Biochemist: How does a small protein grip a surface where leucines lie among charged and hydroxyl-bearing side chains? That is the problem at this site on sirohydrochlorin cobaltochelatase from Saccharolobus islandicus.

The target sequence is: MLGVLLVLHGSKIPEWKDVGIKYAEYLSRYFNLVEFGFLEFNKPTLSEALSNLLAKGANKIVVVPLLFATGTHFKRDIPRLLGIDGDEKKIQYMGKEIEIIIADPLGFDEKIGEVLVKRVNETYNKNY

The starting minibinder, 64 residues long, is: MSADEKRQMLIKKITEQLAQLKAGHAEAVATRKKNGSTLAIDFNIHIYEAGIAAVERDIARLRQ

Modelled complex:
């Protein structure tokens, strides 16, 4: 069973959590098991979100960072917060095999560019 | 920045990550003690323990 784990950076500013939740709700329109977790500052943590997916019967996890880019440090942080050692993609737990695959961050995507264009046009039209 | 300086900065960063994982682990253990065992909390404790072990190995390797 596929589980989707949306990774959010987190913030001390509470409003950022609400945006992340909306993206998790969007993913839930397409996937049956969706959880979100934060790298820092907010609950649930990544391990809490992952453990909830596993408890719901997920055994193939796609981890999706809602982030534009990662450096070497970021690629290390997500696996360690999920309990993965090195390049390991399979975890054995209580006789279960669990696969975890971390998707690339968003990077450049034309659909994201379209949102930026929309924001420019809306703001210009509203104020000029 | 030298290779050694970059390595020491990485050790410092993942040492902070280790502290974060240990704090999460302690909270999860306390929750289980208070509220009892569930599938979710038992998985969470296991995941924290695996992450702590992996980060400790990373630190040891970087200090070689």
């Amino acid at each position: 069973m596929l589980g989707v784990l949306l990774v959010l950076h987190g913030s001390k500013i509470p409003e950022w959590k609400d945006v992340g939740i909306k993206y998790a709700e969007y993913l839930s329109r397409y996937f049956n098991l969706v959880e979100f977790g934060f790298l820092e500052f907010n609950k649930p943590t990544l391990s809490e979100a992952l453990s909830n997916l596993l408890a719901k019967g997920a055994n193939k996890i796609v981890v999706v960072p809602l982030l534009f880019a990662t450096g070497t440090h970021f690629k290390r942080d997500i696996p360690r917060l999920l309990g993965i050692d090195g390049d390991e993609k399979k975890i054995q737990y209580m006789g279960k095999e669990i696969e975890i695959i971390i998707a690339d961050p968003l990077g450049f995507d034309e659909k994201i560019g379209e949102v930026l264009v929309k924001r420019v046009n809306e703001t210009y039209n509203k104020n000029y | 920045m030298s290779a050694d300086e970059k390595r020491q900065m990485l050790i410092k960063k993942i040492t902070e990550q280790l502290a974060q994982l240990k704090a999460g682990h302690a909270e999860a253990v306390a929750t289980r003690k208070k509220n009892g065992s569930t599938l979710a909390i038992d998985f969470n404790i296991h995941i924290y323990e695996a992450g702590i072990a992996a980060v400790e190995r990373d630190i040891a390797r970087l200090r070689q």

Structural biologist: It has to cover the nonpolar patches without stranding polar groups, and it brings two helices to the job. All structures and outcomes here are computed, not measured, with each effect inferred by comparing predicted interfaces.

Biochemist: The first trial changes binder alanine 54 to glutamate, in helix 2. What happens?

Structural biologist: Predicted affinity is lower. Ala54 only grazes target Arg80, and with glutamate no reliable binding arrangement emerges. Target Asp85 is also nearby, so charge repulsion is a possible cause.

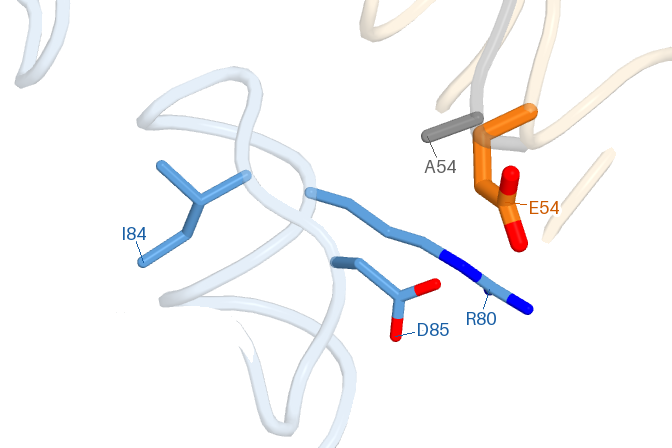
Alanine 54 to glutamate, with the old side chain gray, the new one orange, and target Arg80, Ile84 and Asp85 blue. Throughout, dashed lines are the polar contacts of just the one model drawn; only those that persist from model to model count as bonds in the text.

Biochemist: What about leucine 10 to tryptophan, in helix 1?

Structural biologist: Predicted affinity is about the same. Either side chain rests against target His73, so the larger ring seems to add little.

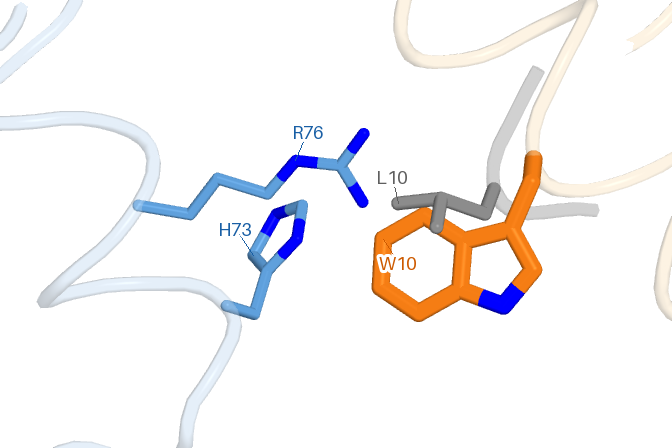
Leucine 10 to tryptophan, beside target His73 and Arg76.

Biochemist: And lysine 13 to tyrosine, a turn along?

Structural biologist: That variant is predicted to bind far more weakly. Lys13 forms a salt bridge with target Asp77, which neutral tyrosine cannot reproduce. That loss may be why the binder's placement becomes uncertain.

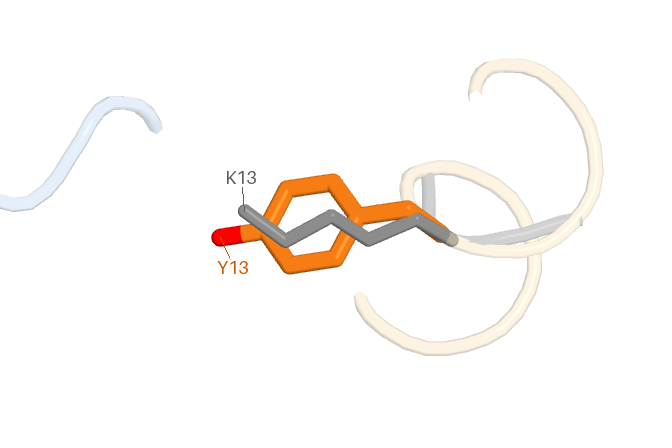
Lysine 13 to tyrosine, with the old binder superimposed on the new pose.

Biochemist: Suppose leucine 21 to isoleucine comes with tyrosine 48 to histidine, one on each helix?

Structural biologist: Predicted affinity is much lower, with no dependable pose. Originally, binder Leu21 lies against target Leu81, and binder Tyr48 hydrogen-bonds to target Thr45 and Ser47. Isoleucine branches differently and histidine has less reach, so either could spoil the fit.

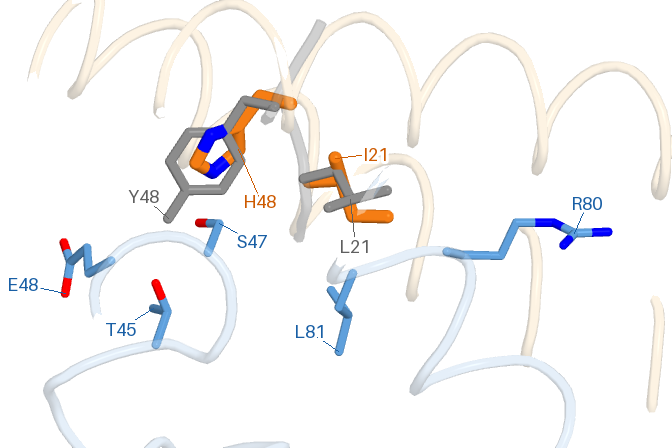
Leucine 21 to isoleucine and tyrosine 48 to histidine, with target Thr45, Ser47 and Leu81.

Biochemist: How does alanine 50 to histidine fare, in helix 2?

Structural biologist: It is predicted to bind more weakly. Ala50 sits against target Gly83, and histidine hydrogen-bonds to that residue's backbone. Meanwhile binder Ile47 loses contact with target Leu82, so accommodating the ring may cost more than the bond returns.

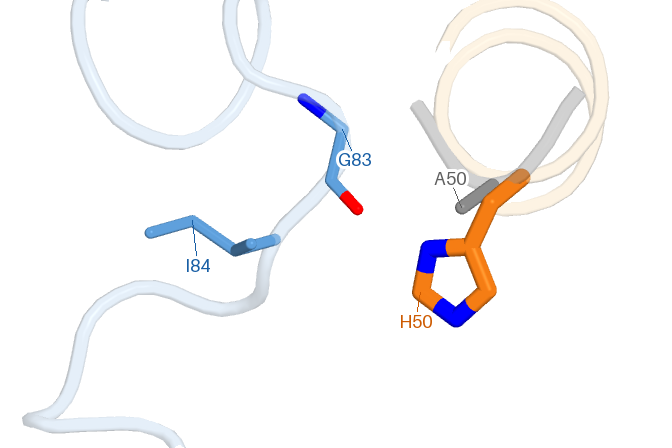
Alanine 50 to histidine, beside target Gly83 and Ile84.

Biochemist: What does reversing a charge do, with lysine 13 to glutamate?

Structural biologist: Predicted affinity drops. The salt bridge to target Asp77 gives way to packing and a hydrogen bond with target His73. These apparently fail to compensate for putting an acid near an acid.

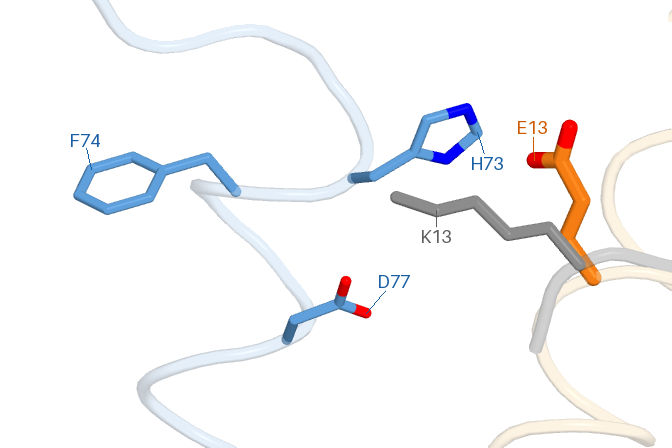
Lysine 13 to glutamate, with target His73, Phe74 and Asp77.

Biochemist: And glutamine 20 to tryptophan, in helix 1?

Structural biologist: There is little change in predicted affinity. Gln20 hydrogen-bonds to the backbone of target Leu39, whereas tryptophan leans on target Glu40. It looks like an even trade.

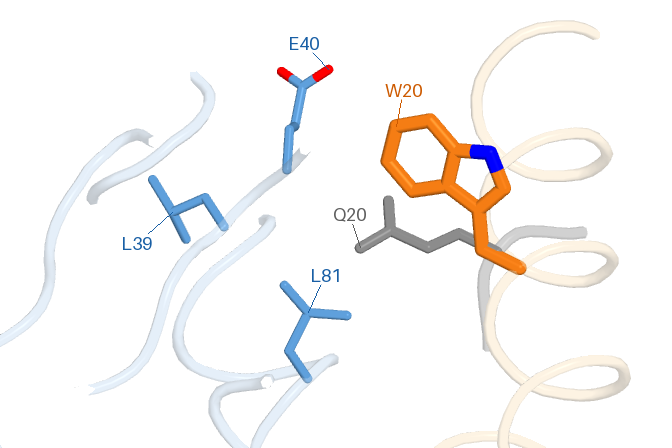
Glutamine 20 to tryptophan, near target Leu39, Glu40 and Leu81.

Biochemist: What comes of pairing leucine 10 to glutamate with arginine 61 to tryptophan?

Structural biologist: Predicted affinity holds roughly level. Binder Leu10 touches target His73, while binder Arg61, at the end of helix 2, sits near the like charge of target Arg80. Neither replacement keeps a steady contact. Lost packing might offset relieved repulsion, but the binder also docks differently, which clouds the comparison.

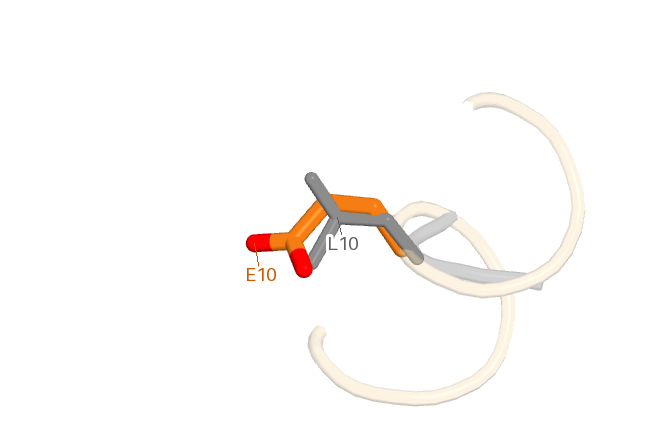
Leucine 10 to glutamate, with the old binder superimposed on the new pose.

Biochemist: Phenylalanine 43 to tyrosine adds just a hydroxyl to helix 2. Does it register?

Structural biologist: Hardly, in predicted affinity. Both rings lie against target Ser51, Leu54, Ala55 and Tyr93, and tyrosine also reaches target Met94. The shared ring probably does the work.

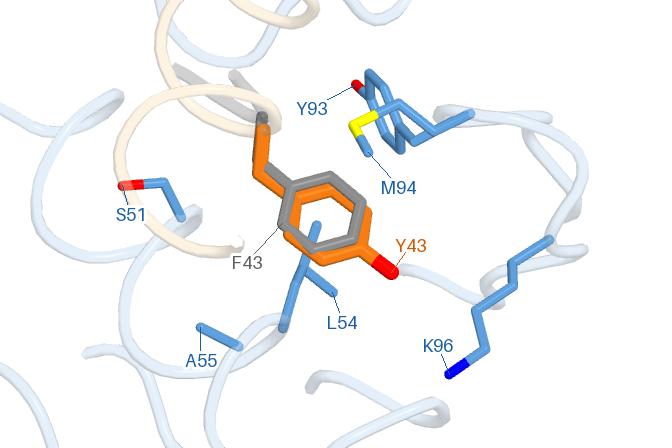
Phenylalanine 43 to tyrosine, among target Ser51, Leu54, Ala55, Tyr93 and Met94.

Biochemist: Next door, what about asparagine 44 to tyrosine?

Structural biologist: Predicted affinity is far lower. Asn44 hydrogen-bonds to target Ser47 and the backbone of target Glu48, while the tyrosine variant finds no convincing pose. The ring is plausibly too bulky for so close an approach.

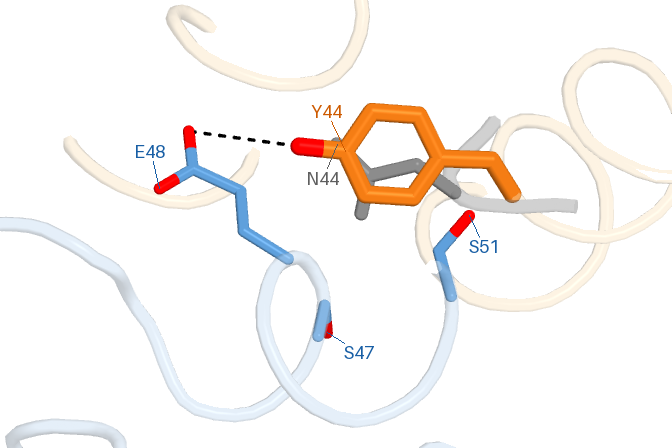
Asparagine 44 to tyrosine, with target Ser47, Glu48 and Ser51.

Biochemist: And phenylalanine 43 to proline together with histidine 46 to proline?

Structural biologist: The pair is predicted to bind much more weakly, and its placement is unreliable. Both original rings contact target Tyr93. Proline removes them and, lacking a backbone amide hydrogen, probably disrupts helix 2. The two mutations' effects cannot be separated.

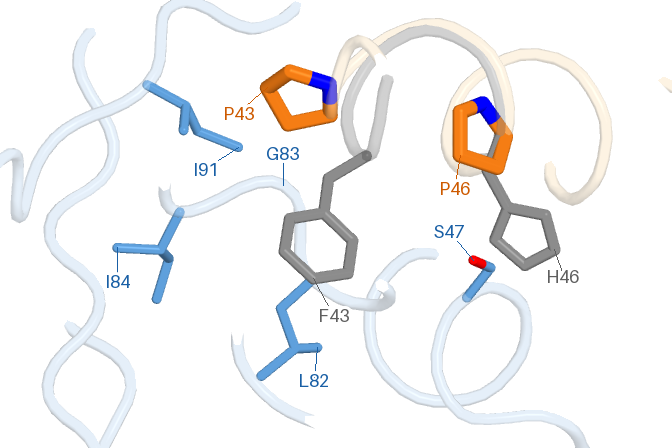
Phenylalanine 43 to proline and histidine 46 to proline, with the old binder overlaid on the new pose near target Ser47, Leu82 and Ile91.

Biochemist: What does alanine 54 to serine do?

Structural biologist: It leaves predicted affinity essentially unchanged. A glancing contact with target Arg80 becomes a hydrogen bond, but binder Ile47 loses its packing against target Leu50 and Ser51. Gains and losses may cancel.

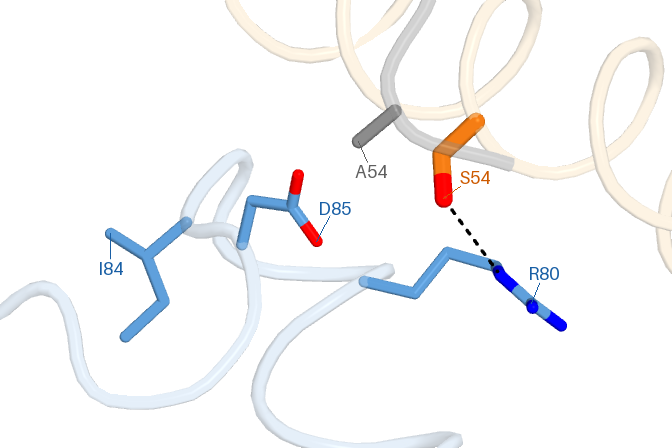
Alanine 54 to serine, beside target Arg80, Ile84 and Asp85.

Biochemist: In helix 1, how about lysine 13 to glutamine plus glutamine 17 to leucine?

Structural biologist: Together they lower predicted affinity. Binder Lys13 and Gln17 both make polar contacts with target Asp77. Afterward, Gln13 merely brushes target His73, while Leu17 lies across target Asp77, Arg80 and Leu81. This trial alone cannot apportion the effect.

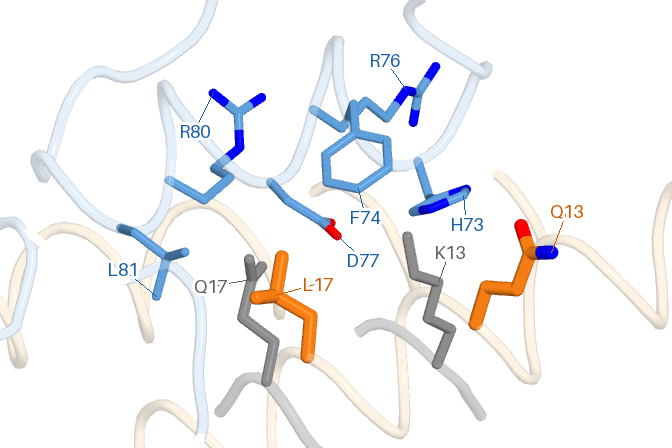
Lysine 13 to glutamine and glutamine 17 to leucine, with target His73, Asp77, Arg80 and Leu81.

Biochemist: And in helix 2, phenylalanine 43 to glutamate plus aspartate 58 to glutamate?

Structural biologist: Predicted affinity falls sharply, and no trustworthy pose remains. The first mutation puts a charge where a ring meets target Leu54 and Tyr93, and the second lengthens an acid that pairs with target Arg80. Burying a charge is costly, so I suspect the first, though neither is isolated.

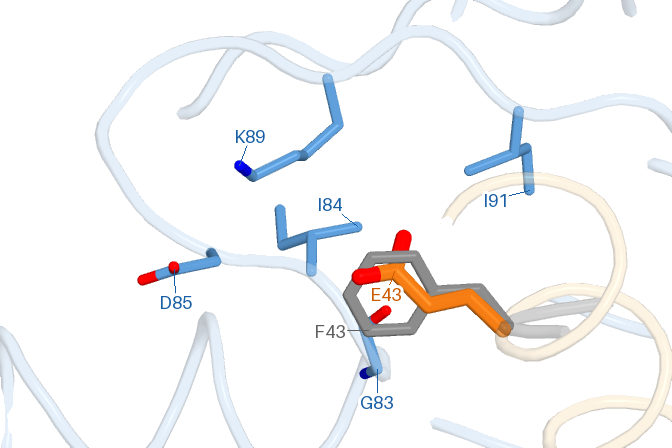
Phenylalanine 43 to glutamate, with the old binder overlaid on the new pose near target Gly83, Ile84, Asp85, Lys89 and Ile91.

Biochemist: What about glutamine 17 to leucine by itself?

Structural biologist: It is predicted to bind far more tightly, and replaces the starting design as the running best. Gln17's hydrogen bond to target Asp77 gives way to packing against target Asp77, Arg80 and Leu81. Even charged residues have nonpolar stems, and leucine probably covers these along with the neighboring target leucine. The earlier pair differs from this variant only at binder position 13, so losing that lysine accounts for its poorer result.

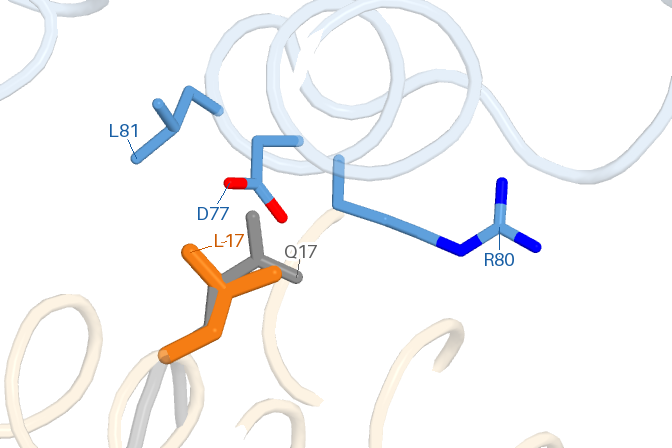
Glutamine 17 to leucine, against target Asp77, Arg80 and Leu81.

Biochemist: With Leu17 carried forward, what does asparagine 44 to leucine do?

Structural biologist: Predicted affinity stays close to that of the running best. Leucine gives up the hydrogen bonding to target Ser47 but still fits against target Ser47, Glu48 and Ser51. Considering the tyrosine result, size seems to matter more here than polarity.

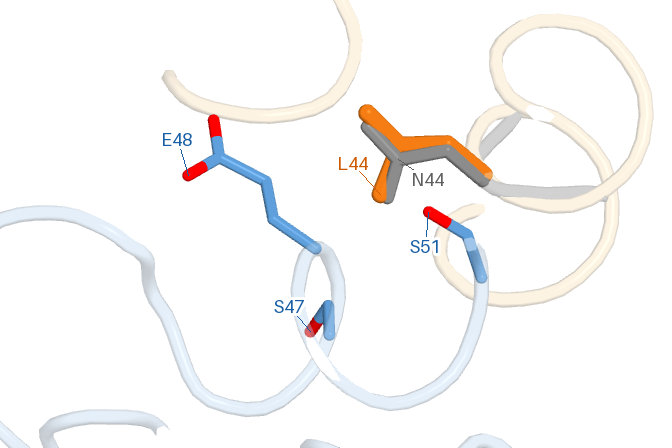
Asparagine 44 to leucine, with target Ser47, Glu48 and Ser51.

Biochemist: And alanine 50 to serine?

Structural biologist: It is predicted to bind about as tightly. Serine keeps alanine's contact with target Gly83 and adds a hydrogen bond to its backbone. Such a bond may only repay those given up with water.

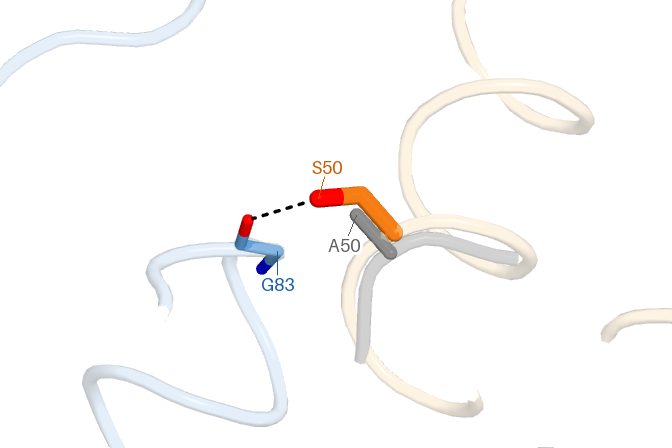
Alanine 50 to serine, beside target Gly83.

Biochemist: What happens with isoleucine 14 to aspartate, in helix 1, alongside alanine 50 to arginine?

Structural biologist: Predicted affinity is higher, and both mutations join Leu17 in the running best. Where binder Ile14 rests on target Arg76, Asp14 forms a salt bridge with it. Binder Arg50 keeps the contact with target Gly83, hydrogen-bonds to its backbone, lies along target Ile91 and pairs with target Glu88. Histidine and serine make that backbone bond without benefit, so charge pairing or the added packing seems the likelier explanation. Neither mutation can be credited alone.

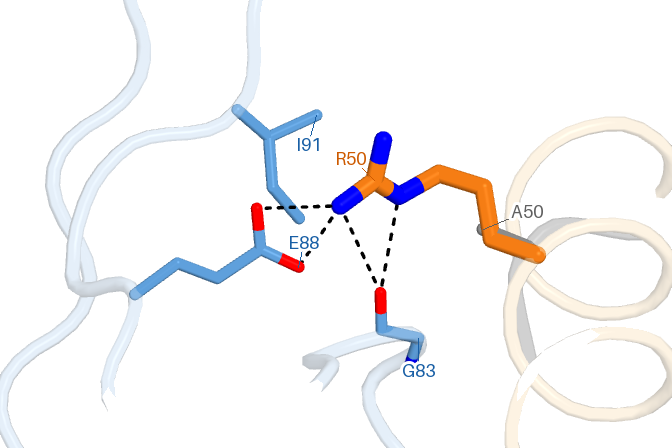
Alanine 50 to arginine, with target Gly83, Glu88 and Ile91.

Biochemist: On that background, how does alanine 54 to isoleucine fare?

Structural biologist: Predicted affinity is slightly higher, and the mutation is kept. Ala54 by now touches target Arg80 and Asp85, and isoleucine extends that contact to target Ile84. Binder Asp14 also gains a salt bridge to target Arg80. Nonpolar bulk may fill the space without the repulsion suspected for glutamate.

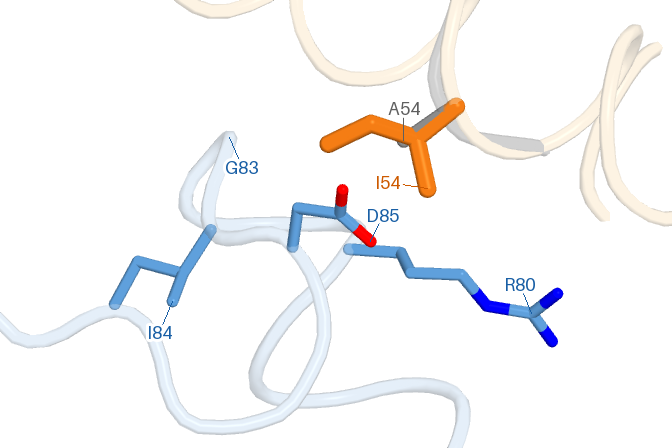
Alanine 54 to isoleucine, among target Arg80, Gly83, Ile84 and Asp85.

Biochemist: Which design ranks highest overall?

Structural biologist: The one combining isoleucine 14 to aspartate, glutamine 17 to leucine, alanine 50 to arginine and alanine 54 to isoleucine. It is predicted to bind far more tightly than the start, with a confidently modelled interface.

Its sequence is: MSADEKRQMLIKKDTELLAQLKAGHAEAVATRKKNGSTLAIDFNIHIYERGIAIVERDIARLRQ

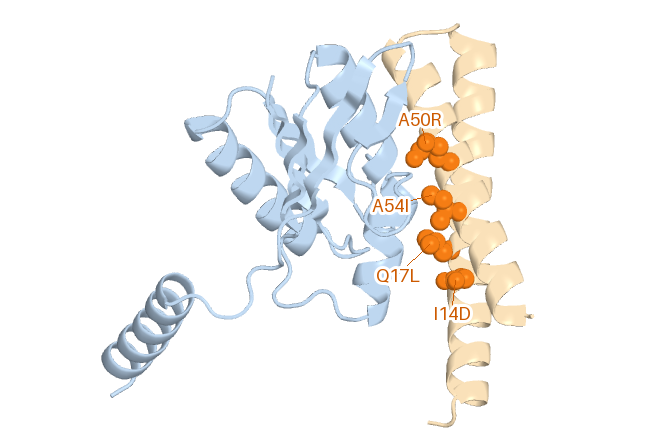
The whole final complex, with the target pale blue, the binder pale orange and the side chains that differ from the start as orange spheres.

Biochemist: So what does this target want from a binder?

Structural biologist: The predictions favor nonpolar packing bordered by complementary charges. The clearest preference is leucine at binder position 17, over target Asp77, Arg80 and Leu81, with a smaller gain from isoleucine at 54. Binder position 43 suits an aromatic ring, either phenylalanine or tyrosine, and 44 a medium-sized residue such as asparagine or leucine. The best design also keeps binder Leu21 and Ile47 against target leucines, and binder Tyr48 bonded to target Thr45 and Ser47, although none of these is varied alone.

Around that core, binder Asp14 and Arg50 are favored as a pair, the acid facing target Arg76 and Arg80, the base facing target Glu88. Binder Lys13 is worth keeping because every replacement tried lowers predicted affinity, even though its salt bridge is absent from the final model.

On the binder, the predictions argue against glutamate at 54, tyrosine at 44 and histidine at 50. Less directly, since the evidence comes from paired mutations, they disfavor prolines in helix 2, an acid at 43, and isoleucine at 21 combined with histidine at 48. An extra hydrogen bond is not enough by itself, and the favored side chains are those that match both the shape and the charge of the surface they cover.